# Nanobody substitutions against a Blautia CatA-like O-acetyltransferase

Target, a CatA-like O-acetyltransferase from Blautia: TGIYEYFNSLAYPYVGVTVTVDITALLAFIRAKKLPFFLTICYCVSRAANQVSEFKQRILNNQIVEYDYCLTSHAVALSDGTYCYCDLDSNLSFDDYISYAAREQEKAKQQNSINEEEDDILGKIFISTIPWISYTALINPTPVPADSNPRITWGKYFMQNNKVLLPISVLCHHALIDGLHISKFYEFLDKEIITIIR

Starting nanobody, numbered sequentially along its chain: EVQLVESGGGLVQPGGSLTLSCAASGFISSLKFMAWYRQAPGKKRELVAGIRKNNGALYADSVKGRFTISRDNAKNSVYLQMNSLRAEDTAVYYCAALRLRRSRSDFSFEYWGQGTLVTVSS

Computed backbone of the complex, before any changes:
């Protein structure tokens, strides 16, 4: 409680890391099966995050609550240069997810009005990408006052020593999530990647 | 325009079970998030459990594993199954609903029921 109260009182209560993840076999699998890269990574990070209890916890009016499963939310560019959000549920088999997620992205692109009936945002895991940069570090913009949603971002993969490496970053509220929880996320991520490849 | 009516409260012994029901009427299709809150005498109202229209539930830490929230969209109803009840669960339980909005990290509930009393006592 002391640690919770301390970090919750900070103006910038986040902790974040960037780890280069080996996707050599996954990228080969994606290319062989002609799978969408973004959605495949999104599935893996979403399932990994949902296996760590603290990634499903949120701060609501100074009360800690925990979701049974959290959806991801990412921006989808519209033809007029604006954005809308696409929310995805990864509590599905990979095969079912890919077809489902493709339909959800297409549905989001067809929106032509402000949707005031959006779902609650508290339970989301925020997804973004910087597909032009093989970055080594990331500084996220965050709201004031701070939210407690985990943020997962990845950049452009690159070749090193016959491996394909993808920089994947997490940013989390430190009142809920510490370095051990983040390390478990990356462990589960590696396992999810192996599971998809078989 | 949305009305929420709770039922199922009552007196129960410690360790017992109760099921609370919340029937929603009116313009229900816009209610993507519904929740149960409770307020014990002299205490602040607190979230107990919430549920999204299409998926996902959340629970206060104090009730996780003992309470289950569920939703029947065909009946426009939300349920709270309360098991392994303790004296500390004694409170007036309120059903609440949010019209769908993307907001920061807080819920701004627009509709509240009148409450149903749950008493856990031997």
């Amino acid at each position: 409680t002391g640690i919770y109260e301390y970090f919750n009182s900070l103006a910038y209560p986040y902790v974040g890391v960037t780890v280069t993840v080996d996707i050599t076999a996954l990228l080969a699998f994606i290319r062989a099966k002609k799978l969408p890269f973004f959605l495949t990574i999104c599935y893996c990070v979403s399932r990994a995050a949902n296996q760590v209890s603290e990634f499903k916890q949120r701060i609501l009016n100074n009360q800690i609550v925990e979701y049974d499963y959290c959806l991801t939310s990412h921006a989808v560019a519209l033809s007029d240069g604006t954005y809308c959000y696409c929310d995805l549920d990864s509590n599905l088999s990979f095969d079912d997810y890919i077809s489902y997620a493709a339909r959800e992205q297409e549905k989001a692109k067809q929106q032509n009005s402000i949707n005031e009936e959006e779902d609650d945002i508290l339970g989301k895991i925020f997804i973004s990408t910087i597909p032009w940069i093989s970055y080594t570090a990331l500084i996220n913009p965050t709201p004031v006052p701070a939210d407690s949603n985990p943020r997962i971002t990845w950049g452009k993969y690159f070749m090193q020593n016959n491996k394909v490496l993808l920089p994947i970053s997490v940013l989390c509220h430190h009142a809920l999530i510490d370095g051990l929880h983040i390390s478990k996320f990356y462990e589960f991520l590696d396992k999810e990647i192996i599971t998809i490849i078989r | 325009e949305v009305q929420l009516v709770e039922s199922g409260g009552g007196l129960v012994q410690p360790g017992g079970s109760l099921t609370l029901s919340c029937a929603a009427s009116g313009f229900i299709s816009s209610l993507k998030f519904m929740a149960w809150y409770r307020q014990a005498p002299g205490k602040k109202r607190e979230l107990v459990a919430g549920i999204r229209k299409n998926n996902g539930a959340l629970y206060a830490d104090s009730v996780k594993g003992r309470f289950t929230i569920s939703r029947d969209n065909a009946k426009n109803s939300v349920y709270l199954q309360m098991n392994s009840l303790r004296a500390e669960d004694t409170a007036v339980y309120y059903c609440a609903a949010l019209r769908l909005r993307r907001s920061r990290s807080d819920f701004s509930f627009e509709y509240w029921g009148q409450g149903t009393l749950v008493t856990v006592s031997s």

All structures and effects on binding are computed rather than measured, reflecting a model's assessment of each interface.

## 1. Y59F and L100Q

Y59F changes the nanobody's CDR2 residue Tyr59, which shares a backbone hydrogen bond with target Glu66. L100Q replaces a CDR3 leucine resting against target Glu117 and Glu118. Predicted binding is essentially unchanged, so the starting design remains the incumbent, the best so far and the parent of the next mutant.

Binder Phe59 keeps the backbone bond, which needs no hydroxyl, while Gln100 makes no persistent contact. The leucine's packing on the glutamates appears dispensable.

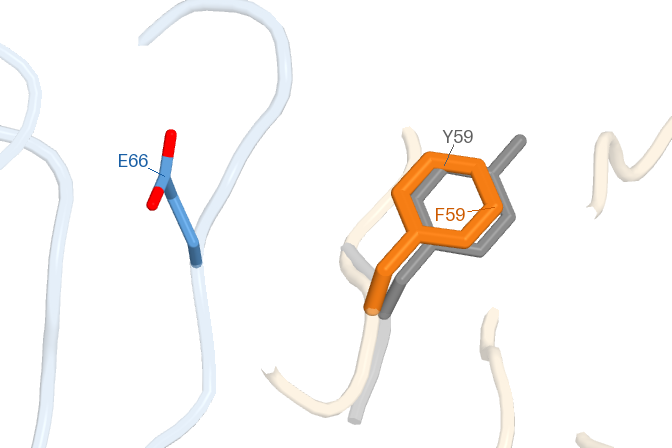
Y59F beside target Glu66, with the old side chain gray, the new one orange and the target blue. These views use one predicted model apiece and draw its polar contacts as dashes; some don't hold up in repeat predictions, and the text doesn't count them.

## 2. R52F and L98T

R52F replaces a CDR2 arginine lying against target Tyr67, Asp119 and Asp120, while L98T alters a CDR3 residue with no stable target contact. Predicted binding is improved, and this mutant becomes the incumbent.

Binder Phe52 still meets target Tyr67 and Asp120, and binder Ser105 gains a backbone hydrogen bond with target Asn61. An aromatic ring may suit the neighboring tyrosine, although an indirect contribution from L98T cannot be excluded.

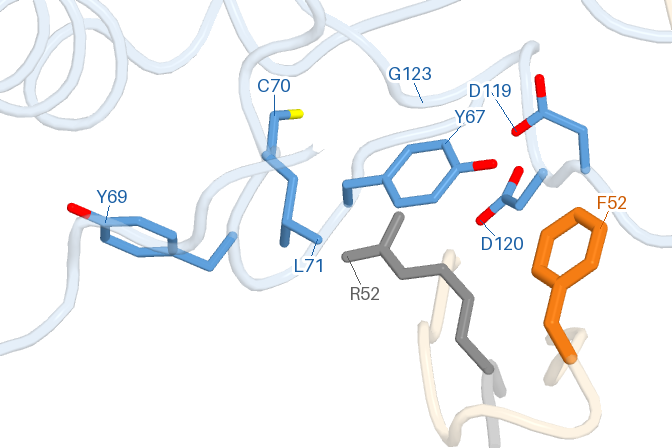
R52F among target residues including Tyr67, Asp119 and Asp120.

## 3. L58Y and D106H

L58Y enlarges the CDR2 leucine that contacts target Leu60, Val65 and Tyr67. D106H changes a CDR3 aspartate that grazes target Leu60 and Asn61. The pair is expected to reduce affinity sharply and is discarded.

No reliable binding pose emerges. Tyrosine may be too bulky for this hydrophobic patch, but there are no contacts from which to confirm that.

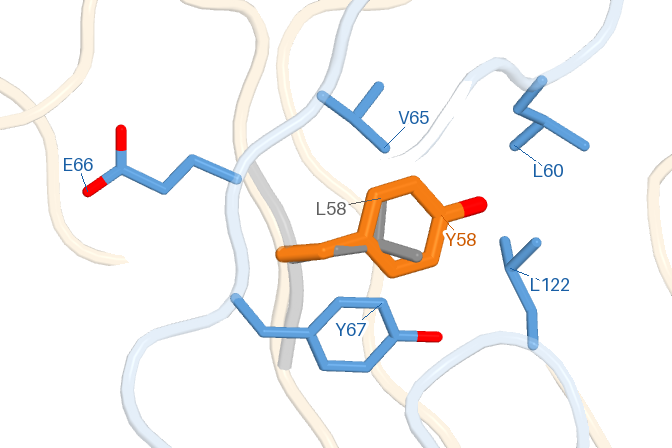
L58Y with target Leu60, Val65, Glu66, Tyr67 and Leu122.

## 4. L58I and Y59N

L58I reshapes the same leucine, and Y59N replaces the adjacent tyrosine, which bonds to the backbone of target Glu66 and leans on target Asp68. The mutant underperforms the incumbent in silico by a wide margin.

Binder Ile58 reaches target Val65 and Tyr67 but not Leu60. Binder Asn59 retains the backbone bond but loses the aspartate contact. Thinner packing along CDR2 is a plausible cause, and either substitution could be responsible.

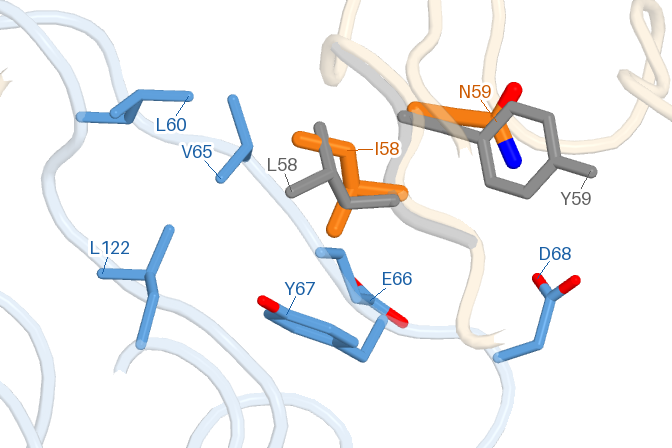
L58I and Y59N near target Leu60, Val65, Glu66, Tyr67 and Asp68.

## 5. A57V and D106L

A57V enlarges a CDR2 alanine whose backbone pairs with target Asp68. D106L puts a hydrophobic residue where the CDR3 aspartate skims target Leu60 and Asn61. Predicted binding is greatly reduced, and neither is kept.

Binder Val57 adds contacts with target Asp68, and binder Leu106 meets target Ile121 and Leu122. However, the nanobody shifts, and its Ser105 loses the bond to target Asn61. The added contacts seem to come at the cost of a better overall fit.

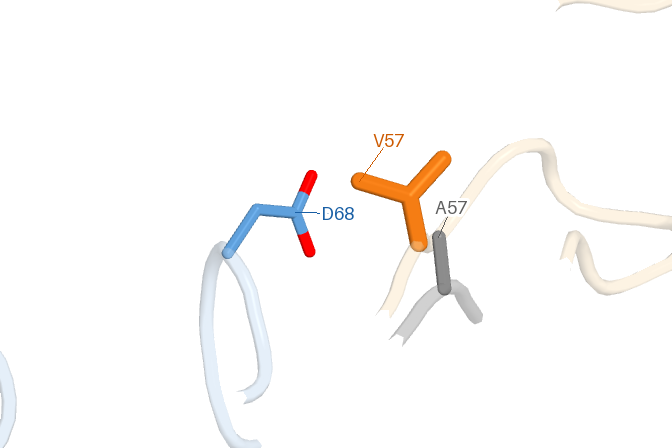
A57V beside target Asp68.

## 6. F107P and F109V

In CDR3, F107P replaces a phenylalanine that touches target Leu60 and hydrogen-bonds through its backbone to target Asn61. F109V replaces one with no lasting target contact. Together they are expected to hurt binding, so the incumbent stands.

Binder Pro107 still touches the leucine, but both it and binder Ser105 lack the bonds to target Asn61. Proline restricts the backbone and has no amide hydrogen, which may disturb this pairing.

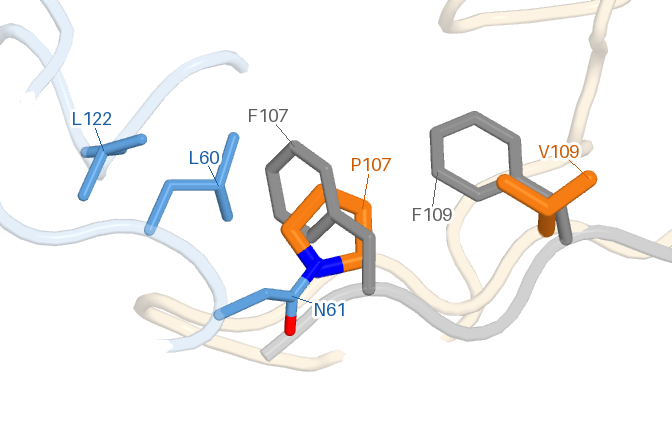
F107P and F109V with target Leu60, Asn61 and Leu122.

## 7. L58E and F107Y

L58E introduces an acid where the CDR2 leucine meets target Leu60, Val65 and Tyr67. F107Y adds a hydroxyl to the CDR3 ring beside target Leu60. Predicted binding falls far below the incumbent's.

The mutant cannot be placed on the target with confidence. Burying a carboxylate against nonpolar side chains is costly, making L58E the likelier cause, though its effect is not isolated.

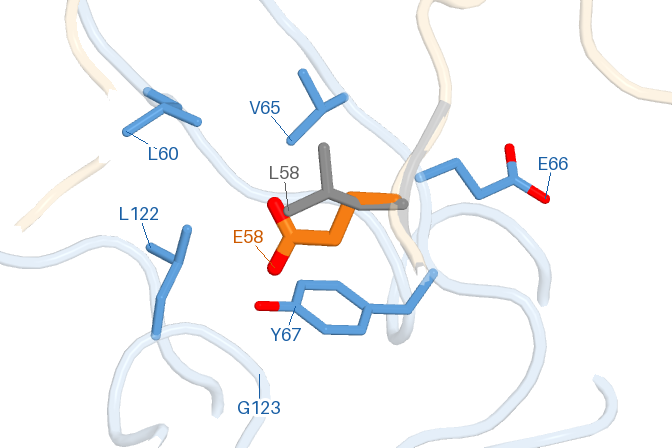
L58E laid onto the incumbent's pose, near target Leu60, Val65 and Tyr67.

## 8. N55Y and F107L

N55Y changes a CDR2 asparagine with no consistent target contact, and F107L removes the CDR3 ring that rests on target Leu60. This mutant outperforms the incumbent in silico and replaces it.

Binder Tyr55 lies against target Leu71 and Asp120 and hydrogen-bonds to target Asp119. Binder Leu107 gives up the packing but preserves the backbone bond to target Asn61. The tyrosine's longer reach plausibly explains the gain, although F107L may contribute.

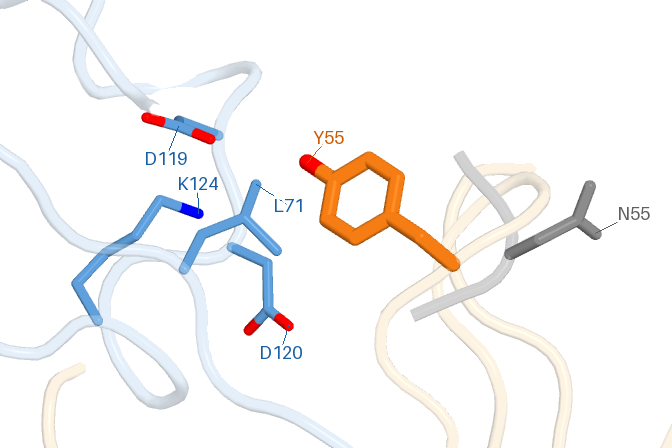
N55Y with target Leu71, Asp119, Asp120 and Lys124.

## 9. G56R and S103V

G56R adds a long cationic side chain where a CDR2 glycine brushes target Tyr67 and Asp120. S103V changes a CDR3 serine in marginal contact with target Ile121 and Leu122. The combination is expected to enhance affinity and is carried forward.

Binder Arg56 contacts target Leu71 and forms a salt bridge with Asp120, despite the nearby positive charge of target Lys124. Binder Val103 packs against target Leu122 and makes backbone hydrogen bonds with it and Ile121. Charge pairing and a better-anchored CDR3 may both contribute.

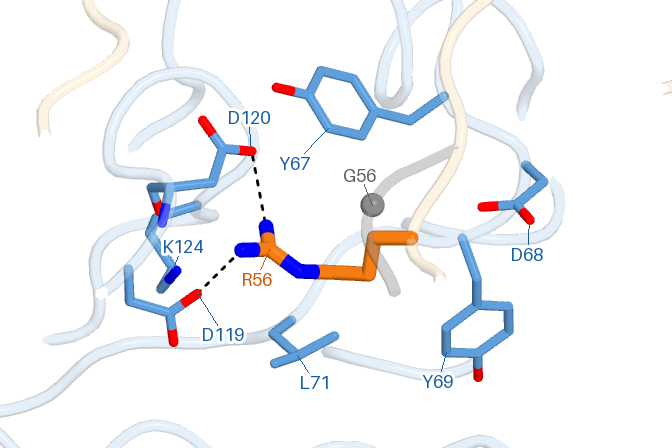
G56R among target residues including Leu71, Asp120 and Lys124.

## 10. F52Y and R102F

F52Y adds a hydroxyl to the CDR2 ring against target Tyr67 and Asp120. R102F replaces a CDR3 arginine lying on target Ile121. Predicted binding is reduced, and both are dropped.

Binder Tyr52 gains a hydrogen bond to target Tyr67, but binder Phe102 only grazes target Asp119. Next to it, Val103 loses its hold on target Ile121 and Leu122, a loss that probably outweighs the new bond.

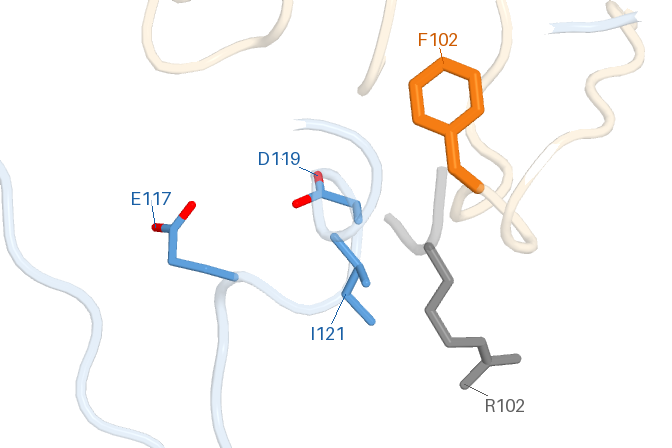
R102F with target Glu117, Asp119 and Ile121.

## 11. R56S and R102L

R56S removes the CDR2 arginine that bridges to target Asp120, and R102L removes the CDR3 arginine on target Ile121. Predicted binding is about the same, leaving the incumbent in place.

Binder Ser56 makes only glancing contacts. Binder Leu102 settles against target Leu60 and Leu122 and takes over the backbone pairing from its neighbor Val103, bonding to target Asp119, Ile121 and Leu122. Binder Lys32 also gains a salt bridge with target Asp119. These gains may offset the CDR2 loss.

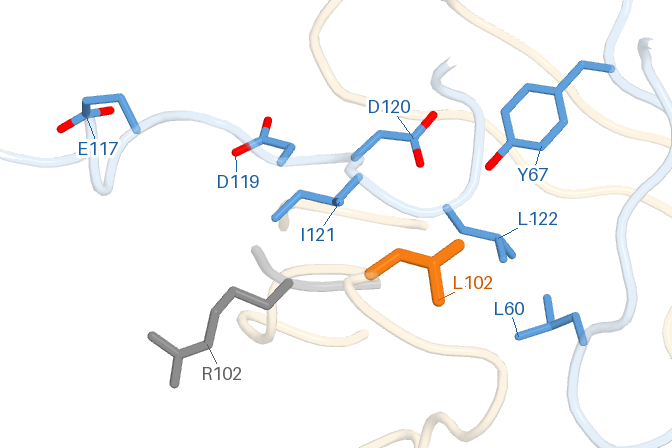
R102L near target Leu60, Asp119, Ile121 and Leu122.

## 12. N54R and V103L

N54R changes a CDR2 asparagine without a regular target partner. V103L lengthens the CDR3 valine paired with target Ile121 and Leu122. The mutant performs on a par with the incumbent in silico and is not adopted.

Binder Arg54 forms a salt bridge with target Glu118, while binder Leu103 retains the valine's contacts and adds a backbone bond to target Asp119. The contacts do not explain why these additions bring no benefit.

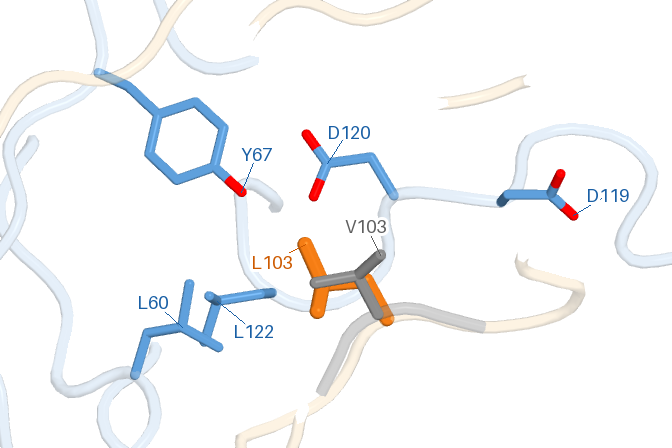
V103L with target Leu60, Tyr67, Asp119, Asp120 and Leu122.

## 13. L58D and R104D

L58D replaces the CDR2 leucine on target Val65 and Tyr67, and R104D reverses the charge of a CDR3 arginine touching target Ile121. These substitutions are expected to hurt binding severely and are rejected.

No dependable pose is obtained. One aspartate would face a hydrophobic patch and the other would approach an acidic target loop, so both could be unfavorable.

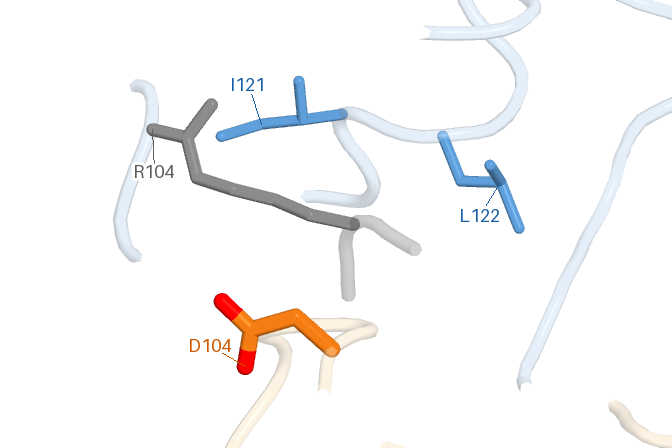
R104D laid onto the incumbent's pose, beside target Ile121 and Leu122.

## 14. L58N and R104G

L58N places a neutral polar residue at the leucine's site on target Val65 and Tyr67. R104G removes the side chain that meets target Ile121. Predicted binding is much reduced, and the incumbent is retained.

Binder Asn58 keeps both neighbors and hydrogen-bonds to the tyrosine, yet binder Ala57 loses its bonds to target Asp68. In CDR3, Gly104 scarcely reaches target Leu122, and Arg102 leaves target Ile121. Weaker CDR2 pairing and a more flexible CDR3 are both possible causes.

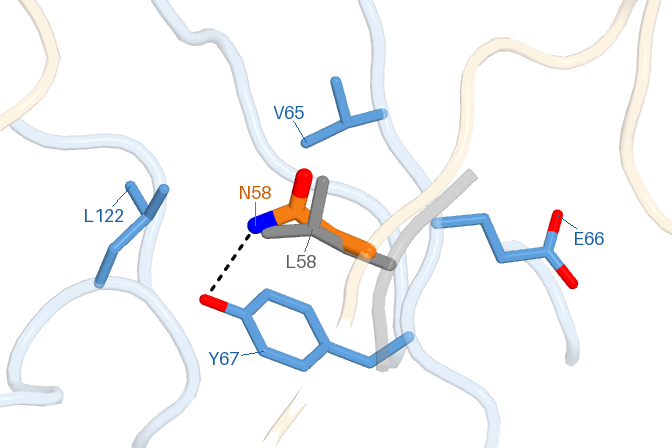
L58N with target Val65, Glu66, Tyr67 and Leu122.

## 15. R56D and L58N

Within CDR2, R56D reverses the charge paired with target Asp120, while L58N again replaces the leucine on target Val65 and Tyr67. The mutant heavily underperforms in silico and is set aside.

Its position on the target is uncertain. Repulsion from the target aspartate may compound the loss of hydrophobic packing.

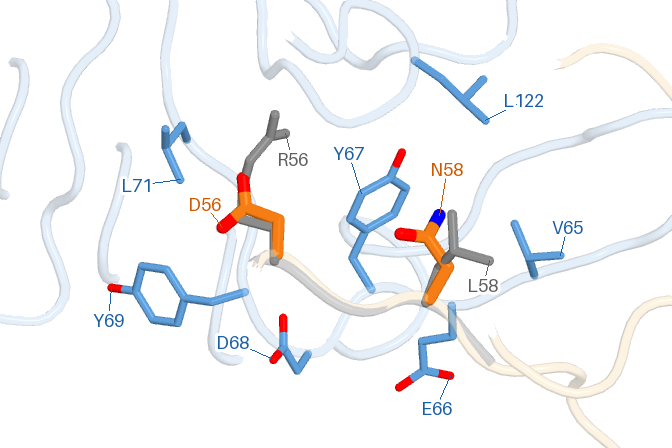
R56D and L58N laid onto the incumbent's pose, near target Val65, Tyr67, Asp68 and Leu71.

## 16. F52L and R104M

F52L removes the CDR2 ring against target Tyr67 and Asp120, and R104M replaces the CDR3 arginine on target Ile121 with a long neutral residue. Affinity is expected to stay roughly level, and the incumbent holds.

Binder Leu52 keeps only the aspartate contact, binder Met104 lightly touches target Leu60 and Leu122, and binder Val103 gains packing on target Asp120. Neither the ring nor the positive charge appears essential in this combination.

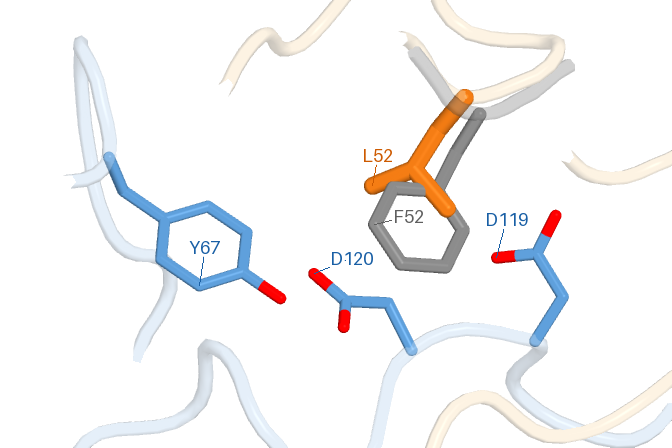
F52L with target Tyr67, Asp119 and Asp120.

## 17. R102D and L107R

In CDR3, R102D replaces the arginine resting on target Ile121, and L107R changes the leucine whose backbone bonds to target Asn61. The pair is expected to reduce affinity and is not kept.

Neither new residue holds a stable contact, and binder Val103 detaches from target Ile121 and Leu122. The new aspartate may be repelled by target Glu117 and Asp119, though L107R could also unsettle the loop.

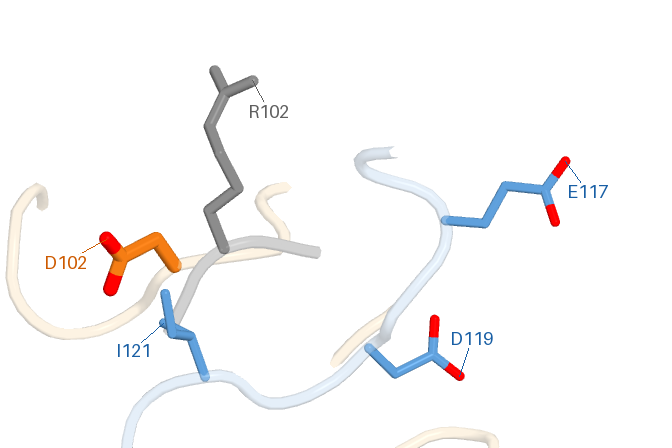
R102D with target Glu117, Asp119 and Ile121.

## 18. R56D and R104D

R56D replaces the CDR2 arginine that contacts target Leu71 and Asp120, and R104D replaces the CDR3 arginine beside target Ile121. Predicted binding is strongly reduced relative to the incumbent.

No credible pose is found, even with binder Leu58 intact. Two charge reversals near the acidic target stretch from Glu117 to Asp120 make electrostatic repulsion a likely explanation.

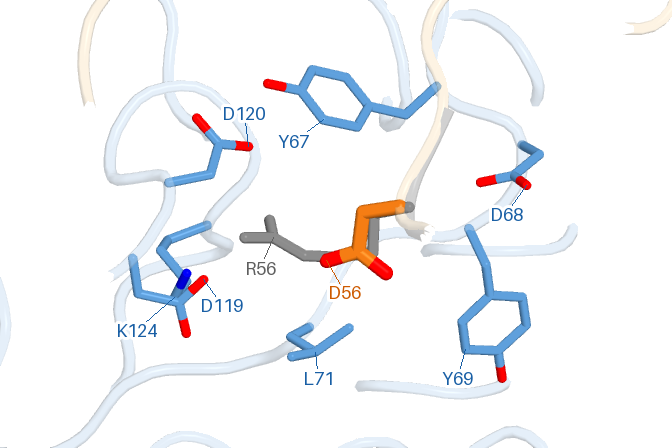
R56D laid onto the incumbent's pose, near target Leu71, Asp119, Asp120 and Lys124.

## The final design and what the predictions favor

Mutant 9 is the best design overall. It carries R52F, N55Y, G56R, L98T, S103V and F107L, and its predicted binding is greatly improved over the starting nanobody's.

Final sequence: EVQLVESGGGLVQPGGSLTLSCAASGFISSLKFMAWYRQAPGKKRELVAGIFKNYRALYADSVKGRFTISRDNAKNSVYLQMNSLRAEDTAVYYCAATRLRRVRSDLSFEYWGQGTLVTVSS

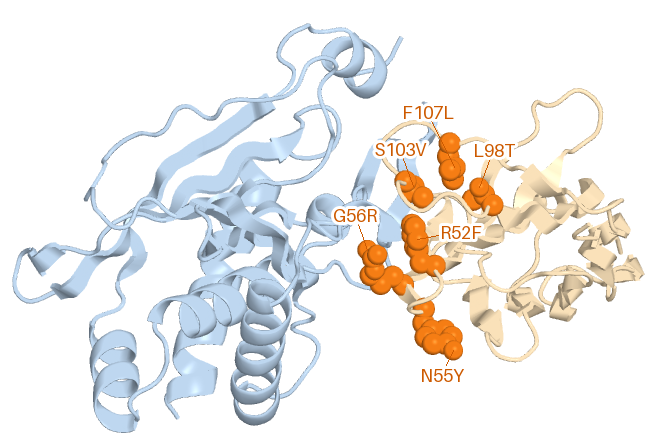
The final complex, with the target pale blue, the binder pale orange and side chains that differ from the start as orange spheres.

The predictions favor an interface built on backbone pairing. In CDR2, binder Ala57 and Tyr59 pair with target Asp68 and Glu66. In CDR3, binder Val103 pairs with target Ile121 and Leu122, while binder Ser105 and Leu107 bond to target Asn61. A leucine at binder position 102 can take over the valine's pairing, but losing those bonds outright accompanies reduced predicted binding.

Side-chain preferences are inferred from paired substitutions. The clearest is for leucine at binder position 58, against target Val65 and Tyr67: every mutant that replaces it, even with isoleucine, fares far worse in silico. The predictions also favor a binder with phenylalanine or leucine at 52, tyrosine at 55, valine or leucine at 103, and arginine at 56 facing target Asp120, although serine there is tolerated alongside R102L. Phenylalanine appears to serve as well as tyrosine at 59.

The predictions disfavor proline at binder position 107, combined enlargement at 57 and 106 that shifts the pose, and polar or bulky residues at 58. They also consistently disfavor mutants with aspartate at 56, 102 or 104, near the target's acidic stretch.